Redesigning a nanobody against an AlpA family regulator

The target is an AlpA family transcriptional regulator from Rhodanobacteraceae, or possibly one domain of it. The binding site is mostly helical, with a short connecting loop and a tail at the end of the chain.

The target sequence is: MQSAPARQPLQWLRLPDLITRRRRSRSATYRDIEDGLFPPPVRLGANSSVWPEFEVDAIDRARLAGASDDDIRALVAQQVQNRKAAA

The binder, a 119-residue nanobody, starts as: QVQLQESGGGLVQAGGSLRLSCAASGSLENIFMLGWYRQAPGKLRELVAAIFFSGSTSYADSVKGRFTISRDNAKNTVYLQMNSLKAEDTAVYYCNAESLTFYSYEQYWGQGTQVTVSS

Here is the predicted structure of the unmutated complex.
């Protein structure tokens, strides 16, 4: 059994977590998704949507560093592509 | 895993110029942002400049017009050209890379290089 340095487990956020954290409403969140400014959810079932916390963290870091909306769109596109590569 | 090594720091007179380099090695394919931060004694680490995957840049107000961030993808190196240096620019300067993988968001930092601006 190989032992590696501890990694943070994958953390999922639900919509109420996002609303609290980002201070944006449900409708604003889905408009951001439509505008390419936030990644789409991962569906766990018909009425269950989650977001990987590390994707949200990356967006927050880029915004703090002064990223434009176009920079955020590029980051979101990469996030979506990364999900497909891992499937 | 990205390893970052800064160079080019040192002592310089006010009004002078200095160019910092940050050589990056390891797996670079998921880097979405590179940057320079600085920390003066008794102060918090602050962003100086960032360059994004698109090539766009951002600067702290205190350095805008005096500092320029750039990158050379062939050499895997990011630069900070610092002109018209002031005493307030004295700090340890850190190179930063931020990556996004399937499983994680990762931050990488160099060990820092000292810049001292004498009056």
């Amino acid at each position: 059994m190989q032992s590696a340095p501890a990694r943070q487990p994958l953390q999922w956020l639900r919509l109420p977590d996002l609303i609290t954290r980002r201070r944006r409403s449900r409708s604003a969140t889905y408009r951001d998704i439509e505008d390419g400014l936030f990644p789409p959810p991962v569906r766990l079932g018909a009425n269950s949507s989650v977001w990987p916390e590390f994707e949200v963290d990356a967006i927050d870091r880029a915004r703090l560093a002064g990223a434009s909306d176009d920079d955020i769109r590029a980051l979101v596109a990469q996030q979506v592509q990364n999900r497909k590569a891992a499937a | 895993q990205v390893q970052l090594q800064e160079s080019g720091g040192g002592l310089v007179q006010a009004g002078g110029s200095l160019r910092l380099s940050c050589a990056a090695s390891g797996s670079l394919e998921n880097i979405f942002m590179l940057g320079w931060y600085r920390q003066a004694p008794g102060k918090l680490r602050e962003l100086v400049a960032a360059i994004f995957f698109s090539g766009s840049t951002s600067y702290a107000d205190s350095v805008k017009g005096r500092f320029t961030i750039s990158r050379d993808n062939a050499k895997n190196t990011v630069y900070l050209q610092m002109n018209s240096l002031k005493a307030e620019d004295t700090a340890v300067y850190y190179c930063n890379a931020e990556s996004l993988t399937f499983y994680s968001y990762e931050q990488y930092w160099g060990q820092g290089t000292q810049v001292t601006v004498s009056s």

Numbering runs sequentially along each chain, with no antibody scheme. None of these binders has been made or tested, and all structures and outcomes are computed.

At the start, the nanobody's CDR1 loop lies against target residues including A58, A62 and L75. CDR2 covers the target's A65 to A67 and D71, while CDR3 reaches from F54 and R61 to A86. Each design builds on the current lead, initially this starting sequence.

The first replacement is S104G in CDR3, where the serine only grazes the target's F54. After S104G, the binder is predicted to show about the same affinity as the current lead, which stays. Glycine makes the same faint contact, suggesting that the hydroxyl adds little.

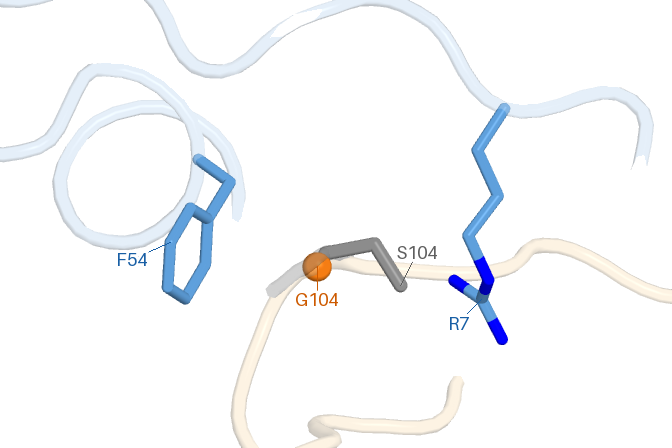
S104G near the target's R7 and F54, with the old side chain in gray, the new one in orange and target residues in blue. Each close-up shows one of several predicted models, with close polar atoms joined by dashes; the text follows the consensus of the predictions, so the two can differ.

S56G, in CDR2, removes a serine that hydrogen bonds to the target's D71. Predicted affinity stands above that of the current lead, and this design takes over. Glycine hardly reaches D71, but the binder's F52 gains contact with the target's A62. The extra room or backbone freedom may let CDR2 settle better, outweighing the lost bond.

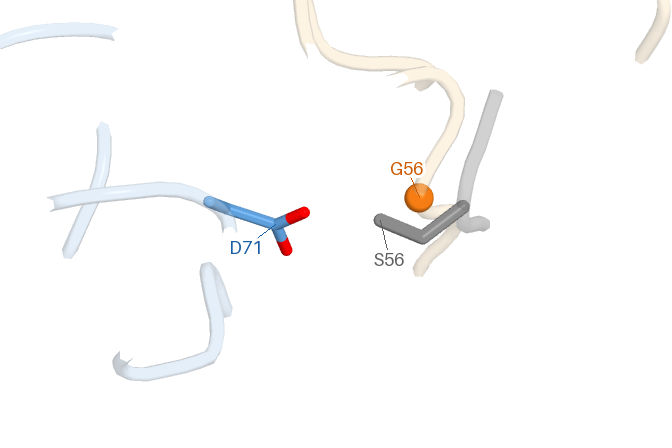
S56G beside the target's D71.

F52Y adds a hydroxyl to the CDR2 ring that rests against the target's A62, A65, G66, A67 and D71. The variant's modelled grip is looser than before, and it is dropped. Tyrosine hydrogen bonds to the backbone of A65 and A67 but stops packing against A62 and G66. The new bonds probably fail to repay a poorer fit on this largely nonpolar patch.

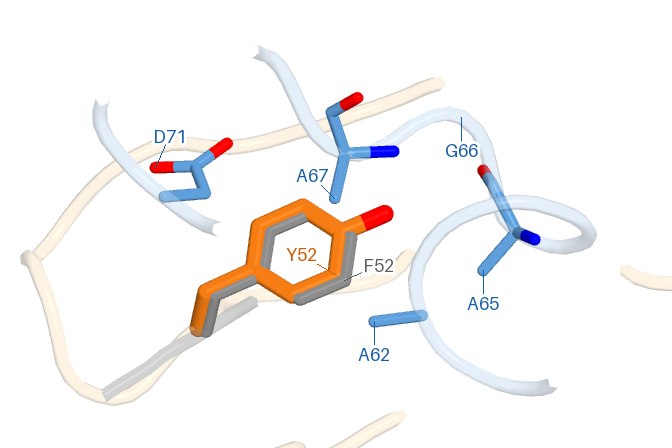
F52Y with the target's A62, A65, G66, A67 and D71.

One design pairs N30I, at a CDR1 asparagine that brushes the target's Q78, with F52L, at the ring spanning A62 to D71. After both replacements, the binder is expected to show a large loss in affinity, so the lead is unchanged. No reliable binding arrangement emerges, leaving no contacts to interpret, and this design alone cannot assign blame.

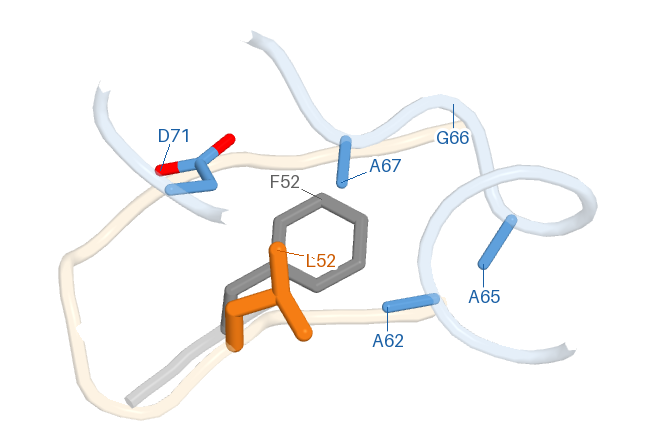
F52L with the target's A62, A65, G66, A67 and D71.

Y103F takes the hydroxyl off a CDR3 tyrosine that lightly touches the target's L10 and F54. Computed affinity stands about level with that of the current lead, which is retained. The new ring leans on the target's A86, and the binder's F102 picks up A85, apparently to little effect.

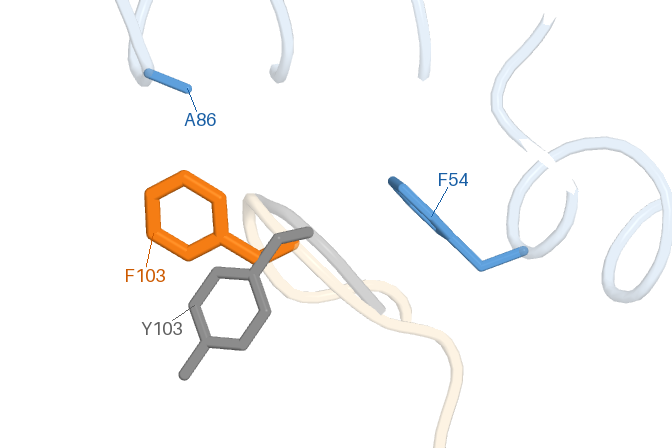
Y103F with the target's F54 and A86.

F102I changes the CDR3 residue lying against the target's A86, and comes with S104G, at the serine grazing F54. The predicted grip is no tighter or looser than before, and neither replacement is kept. Both new residues preserve the old contacts, so an aromatic ring seems dispensable at 102.

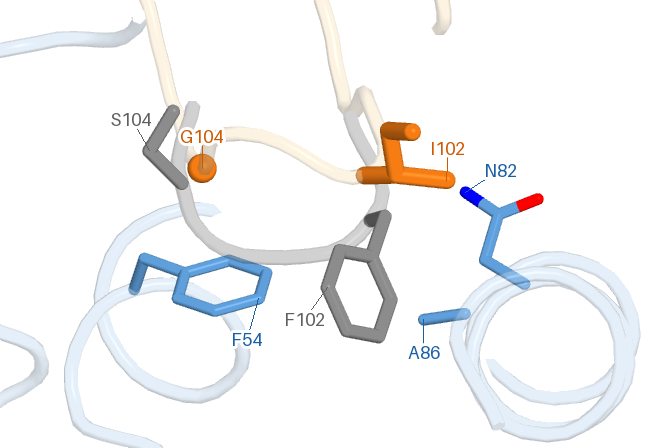
F102I and S104G with the target's F54, N82 and A86.

E106M swaps a CDR3 glutamate that rests on the target's P5. After E106M, the binder should roughly match the current lead in predicted affinity, and the lead stays. Methionine touches both P5 and A6, while the binder's F102 adds N82 and A85. The target's N-terminal stretch may be too mobile to reward extra packing.

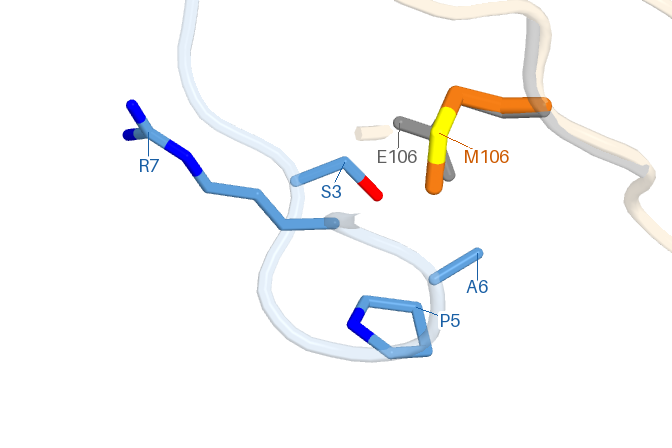
E106M with the target's S3, P5, A6 and R7.

Y103D and Y105D put two acids in CDR3. The binder's Y103 skims the target's L10 and F54, and Y105 lies across F54, D57 and R61. Modelled affinity stands about even with the current lead, so the pair is set aside. D103 forms a salt bridge with the target's R7 and D105 with R61, but framework residue Y37 loses its hydrogen bond to R61. The charge pairs may simply offset the lost contacts.

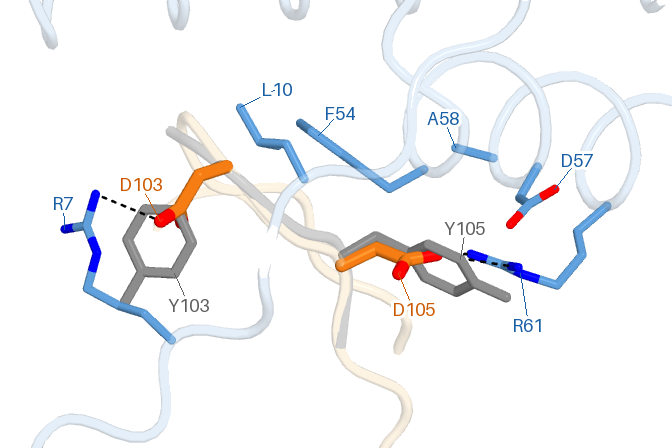
Y103D and Y105D with the target's R7, L10, F54, D57, A58 and R61.

L100V shortens a CDR3 leucine that sits against the target's F54, Q78 and Q79 and makes a backbone hydrogen bond to N82. The computed grip is tighter than before, making this the current lead. Valine trades side-chain contact with Q78 for A58 and keeps the rest. The binder's N30 gains a backbone hydrogen bond to Q78, E98 packs against R61, and F102 reaches N82. A compact side chain probably lets the surrounding loops sit closer.

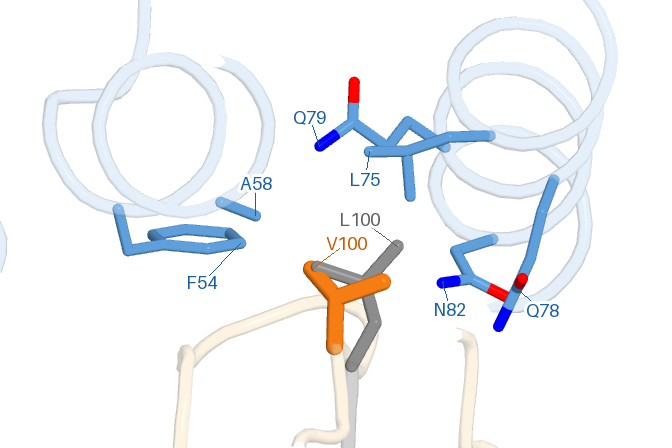
L100V with the target's F54, A58, L75, Q78, Q79 and N82.

S58D alters a CDR2 serine that hydrogen bonds to the backbone of the target's A65 and touches G66. After S58D, the binder is predicted to lose affinity relative to the current lead, and serine stays. Aspartate keeps the G66 contact but loses the bond. The likely partner is a carbonyl oxygen, to which a charged aspartate cannot donate a hydrogen.

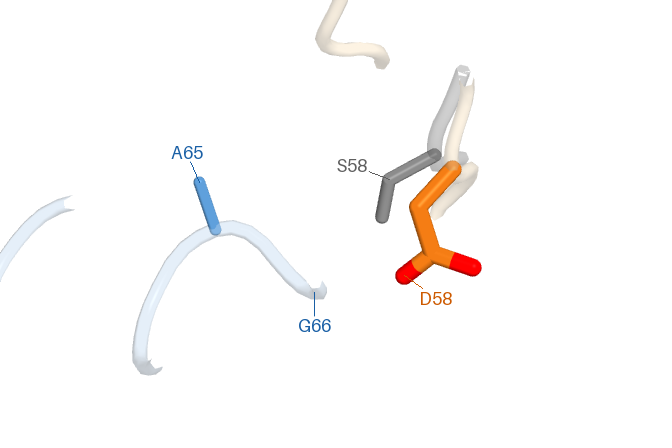
S58D with the target's A65 and G66.

G56V puts a branched side chain where the binder's glycine barely meets the target's D71. Expected affinity falls far below that of the current lead, and glycine remains. Valine presses on D71, while the binder's S54 loses its packing there and V100 loses A58. Since glycine also outdoes serine, this spot probably needs space or an unusually flexible backbone.

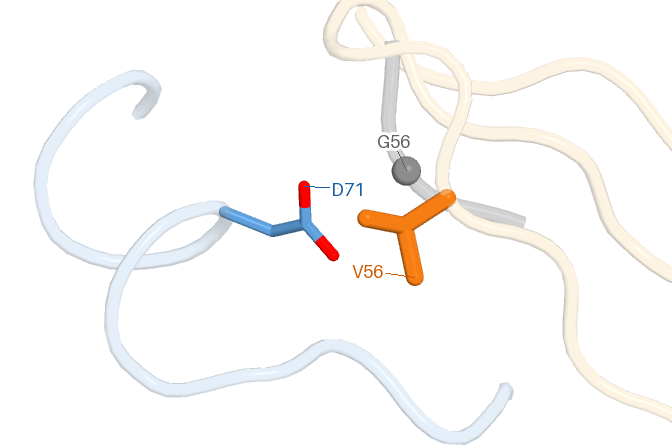
G56V beside the target's D71.

F53S and F102R arrive together. In CDR2, F53 only brushes the target's A74, and in CDR3, F102 lies against N82 and A86. The variant's predicted grip is firmer than before, and it becomes the current lead. S53 skims A74 and Q78. R102 keeps the N82 contact and hydrogen bonds to the backbone of R83 and A85, while V100 adds a backbone bond to Q78. Arginine suits the free carbonyls at a helix end, but shedding a scarcely used ring at 53 could also help, so the credit cannot be divided.

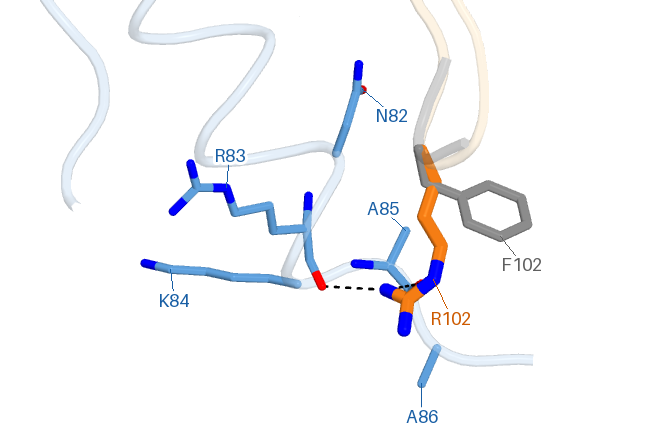
F102R with the target's N82, R83, K84, A85 and A86.

F52L now comes alone, again replacing the ring that covers the target's A62, A65, G66, A67 and D71. After F52L, the binder shows a large loss in modelled affinity, and phenylalanine stays. Leucine reaches only A67 and D71. Together with the tyrosine result, this suggests that the patch needs a broad, flat, fully nonpolar side chain. F52L may also account for the earlier loss alongside N30I.

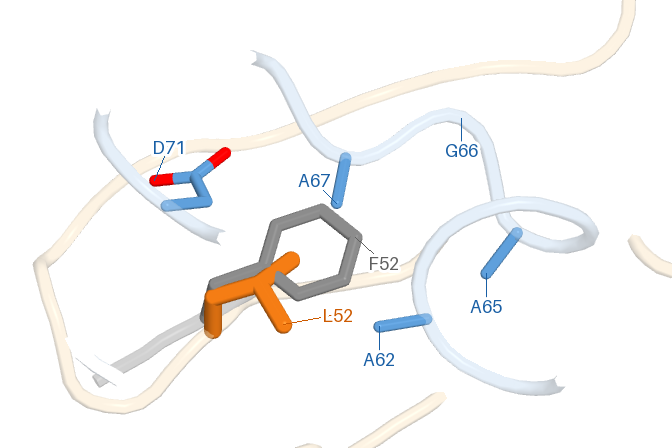
F52L with the target's A62, A65, G66, A67 and D71.

S58N revisits the binder's serine that bonds to the target's A65 backbone and touches G66. Predicted affinity stands level with that of the current lead, which is kept. Asparagine preserves both interactions, and the binder's F32 adds contact with A62. Asparagine is close to aspartate in size but can donate a hydrogen bond, so donation is probably what counts.

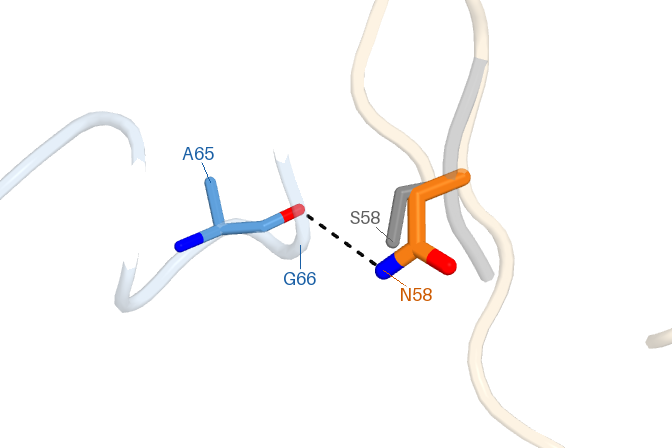
S58N with the target's A65 and G66.

N30G strips the side chain from the CDR1 residue whose backbone hydrogen bonds to the target's Q78. The expected grip is about as tight as before, and the replacement is not adopted. Glycine makes the same bond, which evidently needs no side chain.

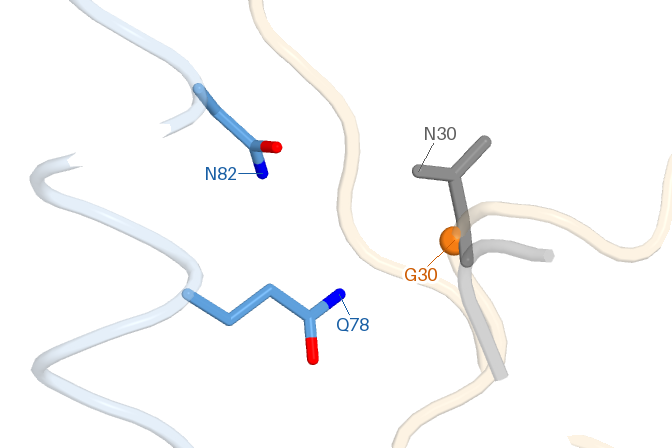
N30G with the target's Q78 and N82.

Y105A removes a CDR3 ring that lies on the target's F54, D57, A58 and R61 and hydrogen bonds to R61. After Y105A, the binder is predicted to show parity with the current lead, which stays. Alanine touches only F54. The binder's Y37 loses its bond to R61 and V100 trades A58 for Q78, while Q107 moves against R61. The contacts do not readily explain why so much can go at so little cost.

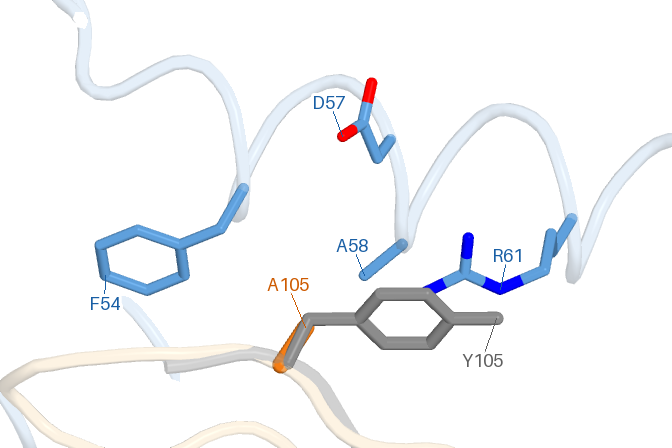
Y105A with the target's F54, D57, A58 and R61.

The best design overall carries F53S, S56G, L100V and F102R. It is predicted to bind far better than the starting nanobody, with a confidently modelled interface.

Its sequence is: QVQLQESGGGLVQAGGSLRLSCAASGSLENIFMLGWYRQAPGKLRELVAAIFSSGGTSYADSVKGRFTISRDNAKNTVYLQMNSLKAEDTAVYYCNAESVTRYSYEQYWGQGTQVTVSS

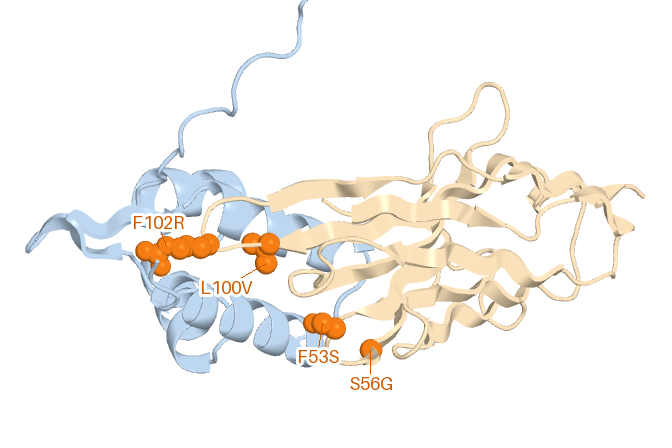
The final complex, with the target in pale blue, the binder in pale orange and side chains that differ from the start as orange spheres.

Around the target's loop at G66 and A67, the predictions favor phenylalanine at binder position 52, glycine at 56 beside D71, and a neutral hydrogen bond donor, serine or asparagine, at 58 for the A65 backbone. Along the helices they favor a compact valine at 100, among the target's F54, A58 and Q79. They also favor arginine at 102, facing the R83 and A85 backbone, together with serine at 53, though only as a pair.

The binder's F32, M33 and L47 supply nonpolar packing, S54 bonds to the target's D71, and Y37 and E98 engage R61, but none of these is varied. Positions 103 to 106 tolerate the replacements tried, as does 30 with glycine, without a predicted gain. The replacements to avoid, by these predictions, cluster in CDR2: leucine or tyrosine at 52, a branched side chain like valine at 56, and aspartate at 58.